A phenylalanine followed by two prolines, in a loop near the end of the chain, is the most distinctive residue of this site on FliW, a flagellar assembly factor from Syntrophomonadaceae. Its partner here is a helical minibinder of 89 residues.

The target sequence is MQLQTAILGEINIDENYIINFPEAIPGFPGENKFVLIPLDDNSPFYYLQSVKTKDLCLIVADPFTFFIDYEIDLDEESLQKLEIIDETTNFTLYCILTIPEDFKKTTANLLGPVIINWDKKIGLQFIAQNSDYTTKHFIFPPSKSENLTAAREGL

The starting binder is GEEAKILILLKQAIKFIIIVKLGGELKEFAEKDKESLKEKVKEMFSKLIEELKERYEGDGDIVDLLNSEELQKELVDFFVKFFKFRFKQ

Backbone model:
């Protein structure tokens, strides 16, 4: 099908790759269908583009590329909503990025990953409980000057 | 090691930022011809590189990556593929 997007213009997508969000991502009521479009074949970055709304495109990334030790425990309710039966279910986690005017301050929401069951094409945003992760983890490496300041403050 | 990981992440982030913040302008140039797209990508790369050099001042490995012709060529080739050249040769 042809899809209108503000960022990529008109693109052709395979309807089999449309992801259903039965519970809309918080903040985006009525947005129940997205398509995930990679930046390129080996990129950790993706567009999560609304099928309905051309101006609505969330920017998501593979969290394990930036945060090698990233770990989240899904609760039973979320597993049931995602129809994740066991470890053989093909599902993937993505972190939503917030890109401010100063792009070097781009942050990742590691507390609330978007989870996609690729076998069923079901997605939701899972909000972790009792996690040390936040909604604002920087993805750009710190500069040497920022490292020196952090070391002094750490004692 | 850790330096290689940082450089890979930075390279991917540059691609991403150019698309997200500047993709609309690049689309216009992609609709004209391949050379116009290449020149616009080079211009945008130069602007981004200045901002990143300021942030990473004093980090020689990152500055060396930011100055590399290989990075610029990789970005140009990527964006030509990404926007698909509309004119047939």
């Amino acid at each position: 099908m042809q899809l209108q997007t503000a960022i990529l213009g008109e693109i052709n997508i395979d309807e089999n790759y449309i992801i259903n969000f039965p519970e809309a991502i918080p903040g985006f009521p009525g947005e129940n269908k997205f398509v995930l479009i990679p930046l390129d074949d080996n990129s950790p970055f993706y567009y999560l583009q609304s099928v309905k709304t051309k101006d609505l495109c969330l920017i998501v990334a593979d969290p394990f590329t930036f945060f090698i030790d990233y770990e989240i425990d899904l609760d039973e309710e979320s597993l049931q909503k995602l129809e994740i039966i066991d470890e053989t279910t093909n599902f993937t986690l993505y972190c939503i990025l917030t890109i401010p005017e100063d792009f070097k301050k781009t942050t990742a929401n590691l507390l609330g990953p978007v989870i996609i069951n690729w076998d069923k094409k079901i997605g939701l945003q899972f909000i972790a409980q009792n996690s040390d992760y936040t909604t604002k983890h920087f993805i750009f490496p710190p500069s040497k000057s920022e490292n020196l300041t952090a070391a002094r403050e750490g004692l | 090691g850790e330096e290689a990981k940082i450089l890979i992440l930075l390279k991917q982030a540059i691609k991403f930022i150019i698309i997200v913040k500047l993709g609309g302008e690049l689309k216009e140039f992609a609709e004209k011809d391949k050379e116009s797209l290449k020149e616009k990508v080079k211009e945008m790369f130069s602007k981004l590189i200045e901002e990143l050099k300021e942030r990473y001042e004093g980090d020689g490995d990152i500055v060396d990556l930011l100055n590399s012709e290989e990075l610029q060529k990789e970005l140009v080739d990527f964006f030509v593929k990404f926007f698909k050249f509309r004119f047939k040769q």

All structures and binding effects described here are computed, and however plausible they look, none has been measured. Each design is made from, and compared with, the best so far, called the reference. Substitutions are always in the binder. The first reference is the starting binder, which the model cannot place reliably on FliW.

The first design changes I to F at position 17 in helix 1 and Y to N at position 56 in helix 2, and is predicted to weaken binding. One aromatic ring is added and another removed, but with no dependable pose, neither can be blamed.

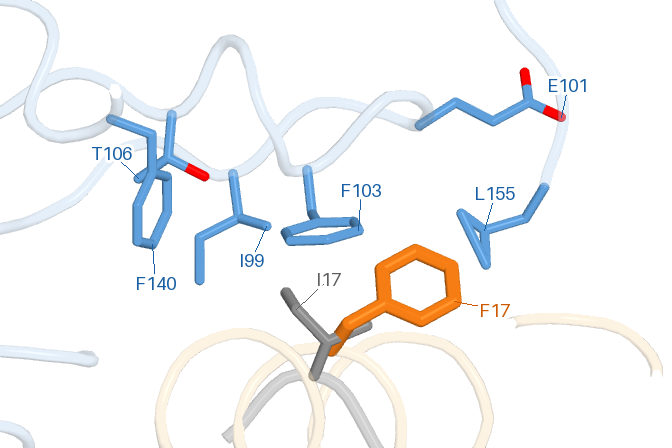
I to F at position 17 near target I99, F103 and F140, with the old side chain gray, the new one orange and target residues blue. Each close-up shows one of several predicted models, with close polar atoms joined by dashes; the text goes by what most predictions agree on, which may be fewer bonds.

Changing L to V at position 9, in helix 1, leaves predicted binding about the same. The side chain is shorter but still hydrophobic, and the binder's placement remains uncertain.

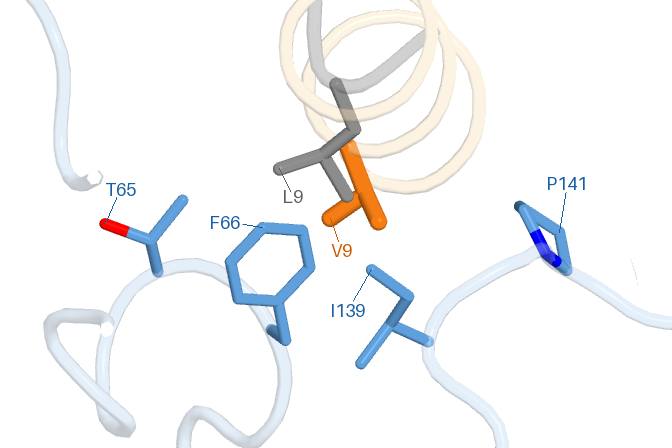
L to V at position 9, with target T65, F66 and P141.

R to Q at position 55, in helix 2, has little predicted effect. It removes a positive charge that has no established partner on the target.

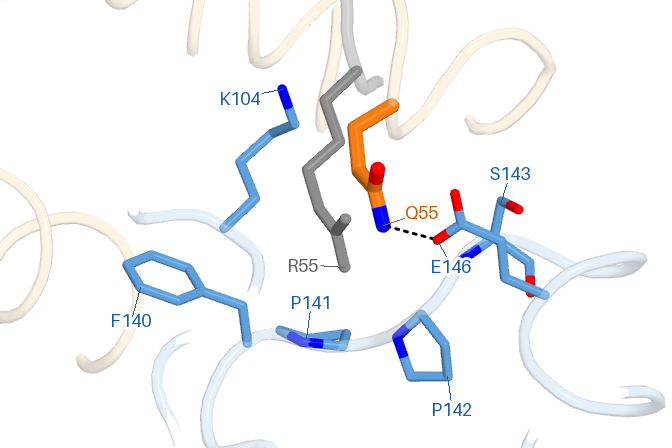
R to Q at position 55, with target K104, F140 and E146.

On its own, Y to F at position 56 is predicted to destabilize the complex. Only a hydroxyl is lost, which suggests that this group matters, though there are no trustworthy contacts to show why.

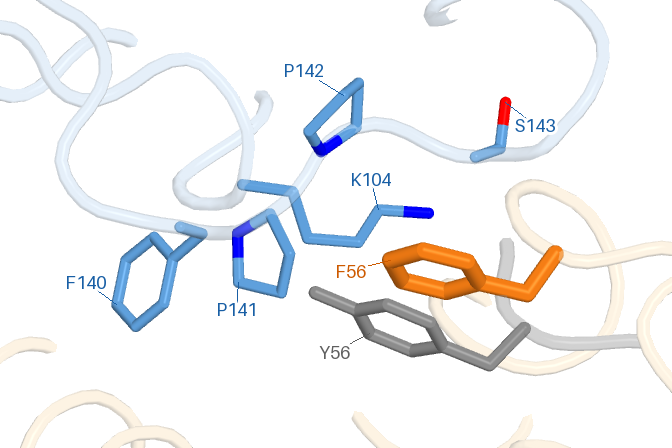
Y to F at position 56, with target F140, P141 and S143.

Pairing L to I at position 9 with I to V at position 17 makes no clear difference to predicted binding. Both preserve the greasy character of helix 1, and no definite pose emerges.

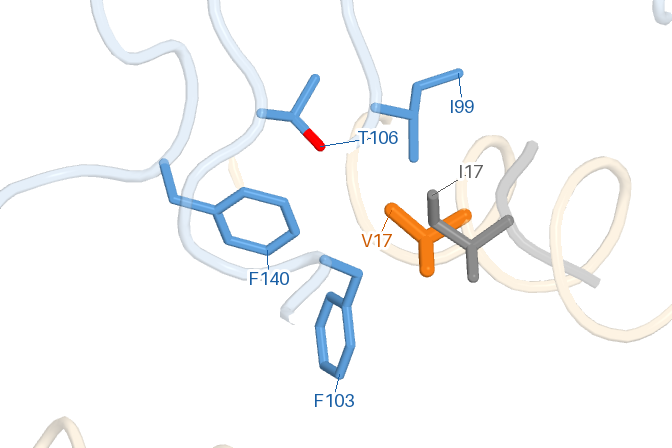
I to V at position 17, with target I99, F103 and F140.

With Q to H at position 12, predicted stability hardly moves. One polar side chain replaces another on helix 1, and the binder is still unplaced.

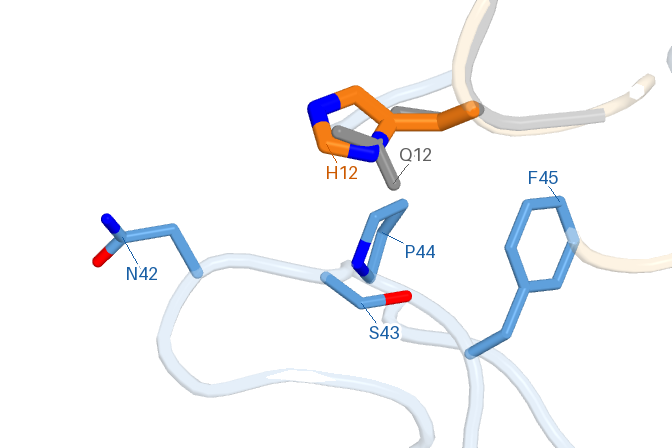
Q to H at position 12, with target S43, P44 and F45.

K to M at position 5 is predicted to be roughly neutral. Trading a charge for a flexible hydrophobic chain early in helix 1 does not settle the pose.

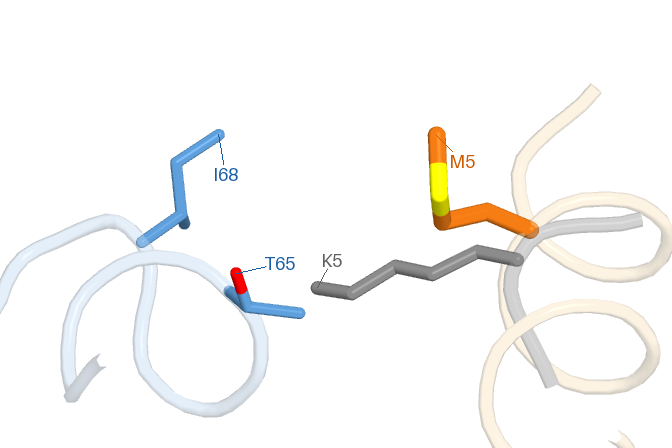
K to M at position 5, with target T65 and I68.

Combining K to F at position 15, in helix 1, with Y to F at position 56 is predicted to weaken binding. There are no reliable contacts to read, but the second substitution was unfavorable alone and may suffice to explain this.

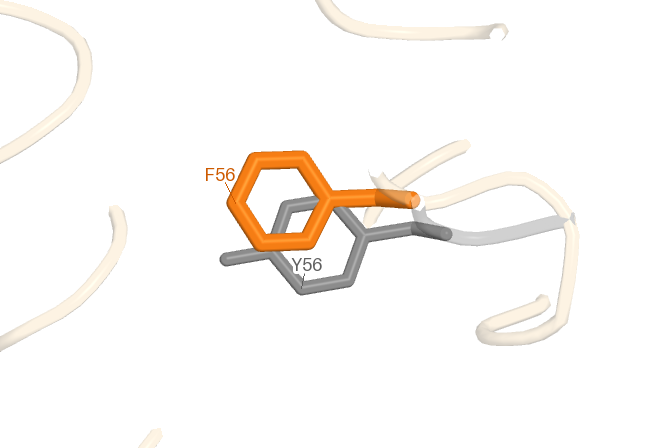
Y to F at position 56, with the old binder laid onto the new pose and no target residue close enough to draw.

For R to D at position 55, computed binding is essentially unchanged. Even reversing the charge goes unnoticed, perhaps because the binder has no fixed seat.

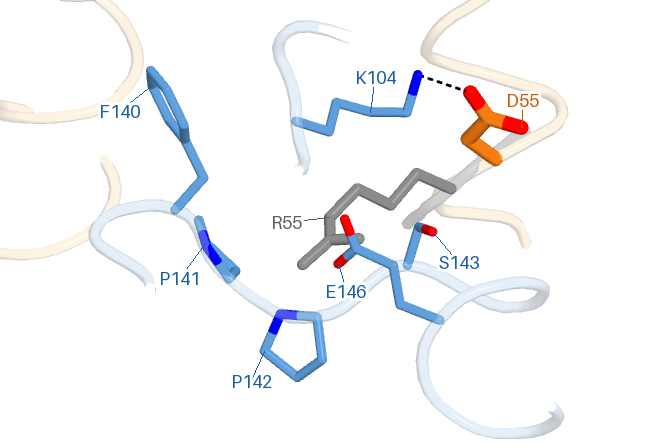
R to D at position 55, with target K104, F140 and E146.

D to W at position 59 neither strengthens nor weakens predicted binding appreciably. A large ring in the loop after helix 2 finds no dependable partner.

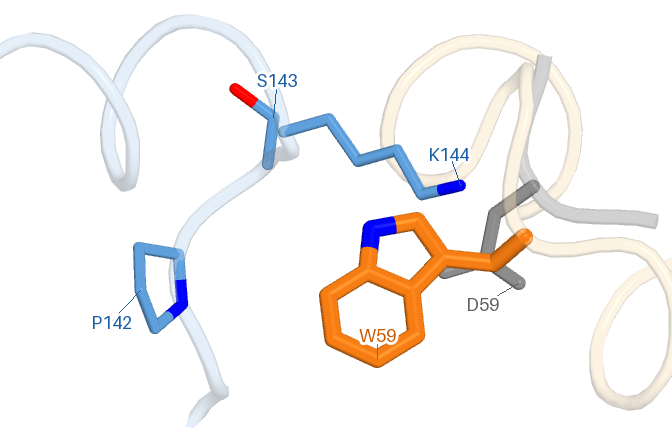
D to W at position 59, with target P142, S143 and K144.

Substituting F to L at position 82, in helix 4, leaves predicted stability where it was. The smaller hydrophobe brings no clearer pose, so the starting binder is still the reference.

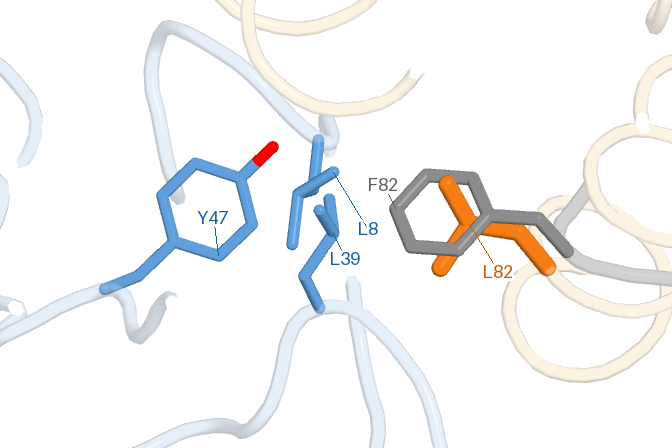
F to L at position 82, with target L8, L39 and Y47.

F to L at position 16, in helix 1, is predicted to strengthen binding. The binder now adopts a defined pose, with L16 nestled among target L39, F45, I59 and I99. This hydrophobic patch, partly built on strands, probably accommodates a branched leucine more easily than a broad, rigid ring. The design becomes the reference.

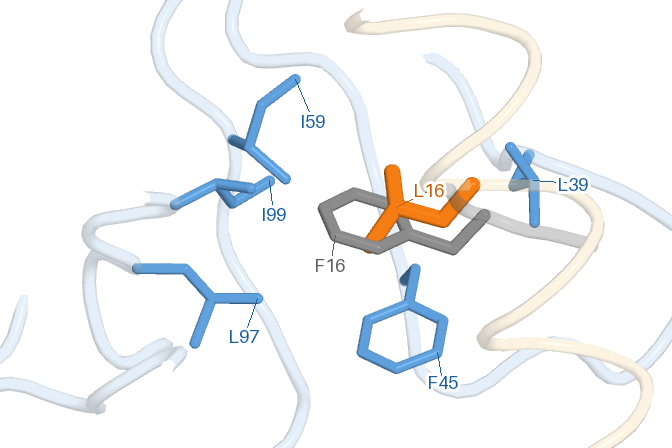
F to L at position 16, with target L39, F45, I59 and I99.

Together, L to A at position 16 and D to E at position 59 are predicted to destabilize the complex severely. The defined pose disappears, taking with it the hydrophobic contacts of L16 and the contact between D59 and target K144. Alanine is probably too small to fill the patch, although the longer acid at position 59 could also contribute.

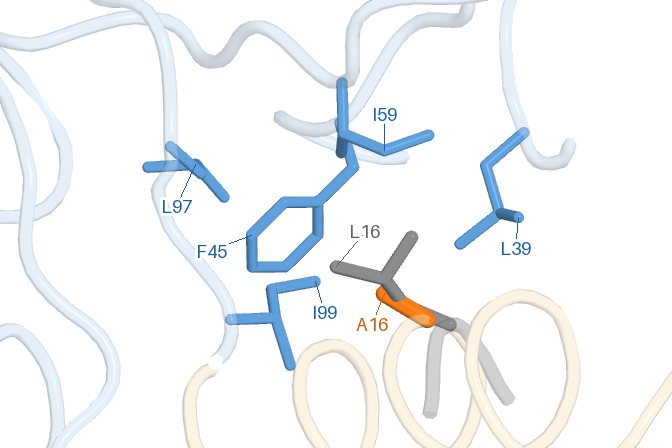
L to A at position 16, with target L39, F45, I59 and I99.

A design with L to Y at position 9 and L to H at position 52 is predicted to weaken binding greatly. In the reference, L9 rests against target T65 and F66, while L52 in helix 2 meets target F103 and K104. Afterward, no reliable pose remains. Rings bearing polar groups may suit these spots poorly, but the two effects cannot be separated.

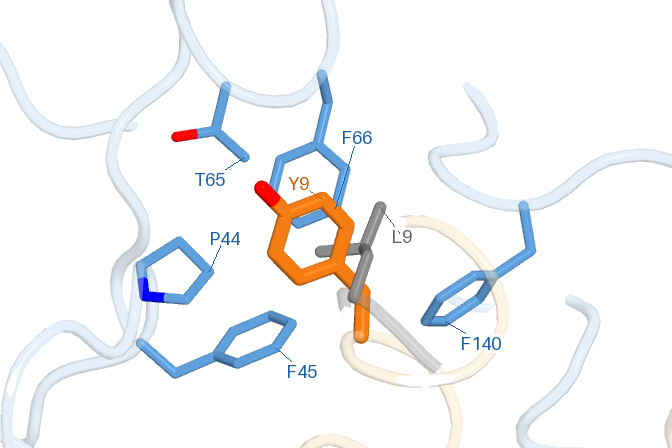
L to Y at position 9, with target F45, T65 and F66.

A to F at position 13, in helix 1, with G to D at position 58, in the loop after helix 2, is predicted to stabilize the complex. A13 touched target F45 and F140, and F13 keeps these while also reaching F66, T106, I139 and P141. Position 58 gives up a backbone hydrogen bond to target K144, which it now only grazes. Binder R55 and Y56 move against target F140, and binder L52 loses target K104. Filling an aromatic hollow is the likeliest source of the gain, though neither substitution is tested alone. Both enter the reference.

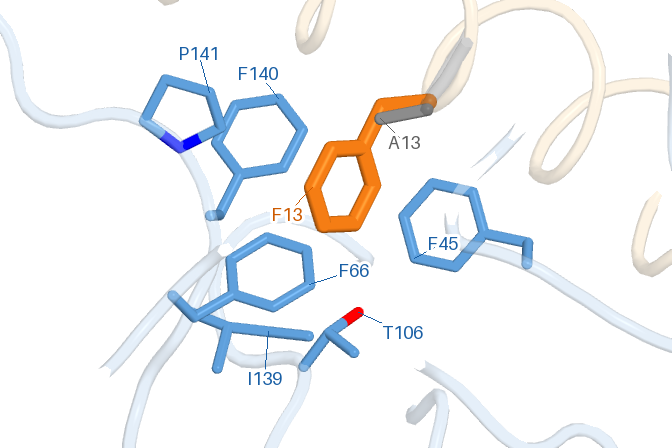
A to F at position 13, with target F45, F66, I139 and F140.

L to I at position 10, in helix 1, plus R to Q at position 55 yields no clear change in predicted binding. Position 10 shifts from target F140 to P141. Q55 still lies against target K104, but loses the arginine's contact with F140 and its hydrogen bond to the P141 backbone, and the salt bridge to E146 becomes a hydrogen bond. Meanwhile binder D58 gains a hydrogen bond to the backbone of target S145, and binder L9 leaves target T65. Gains and losses may cancel, and the reference stays as it is.

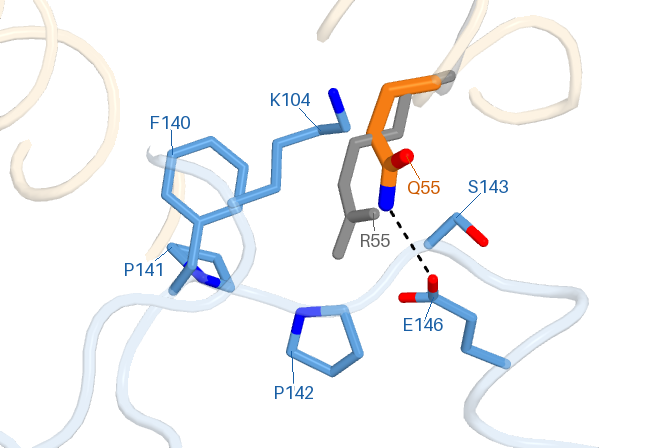
R to Q at position 55, with target K104, F140, P141 and E146.

G to A at position 23, in helix 1, with L to M at position 48, in helix 2, is predicted to strengthen binding greatly. G23 had no lasting contact, whereas A23 touches target I7. M48 lies against target F103, as the leucine did. Binder L26 and K27 now reach target I7 and A6, respectively, and binder I17 meets target I99, while binder I19 loses target L39. Alanine favors helices more than glycine does and may steady this end of helix 1, but methionine's share is unknown. Both substitutions are kept.

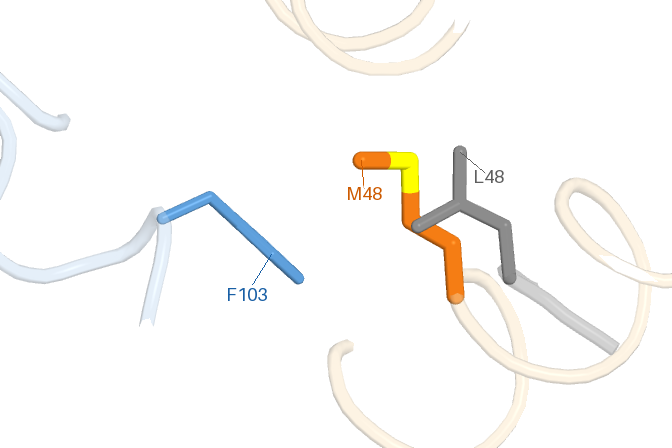
L to M at position 48, with target F103.

This design is the best overall, with far stronger predicted binding than the start and a confidently modelled interface. It carries F13, L16, A23, M48 and D58.

Its sequence is GEEAKILILLKQFIKLIIIVKLAGELKEFAEKDKESLKEKVKEMFSKMIEELKERYEDDGDIVDLLNSEELQKELVDFFVKFFKFRFKQ

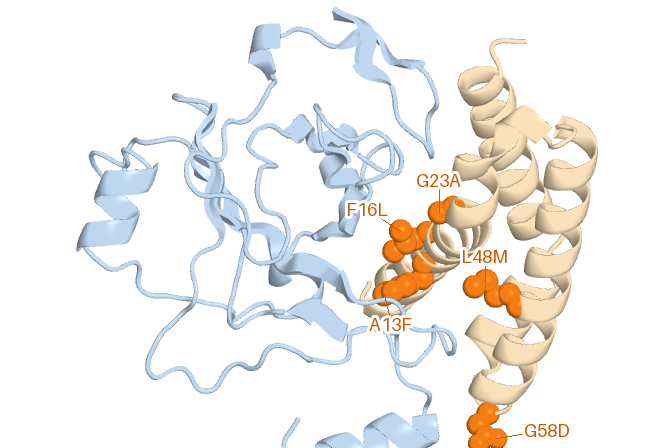
The final complex, with the target pale blue, the binder pale orange and side chains that differ from the start as orange spheres.

The predictions favor a binder that lays a hydrophobic helix face across FliW. The clearest preference is a mid-sized aliphatic side chain, leucine, at binder position 16, against target F45, I59 and I99. With less certainty, they favor an aromatic ring at position 13, among target F45, F66 and F140, and alanine at 23 beside target I7, together with methionine at 48 on target F103. Binder L9 and L52 cover target F66 and F103, and Y56 lies along target F140 and hydrogen bonds to the P141 backbone.

Around this core, binder K15, K21, E51 and R55 form modelled salt bridges with target D40, E101, K104 and E146, respectively, although the last appears replaceable. The predictions argue against phenylalanine at position 16 and against removing the hydroxyl at 56. They also disfavor alanine at 16 combined with glutamate at 59, and tyrosine at 9 combined with histidine at 52.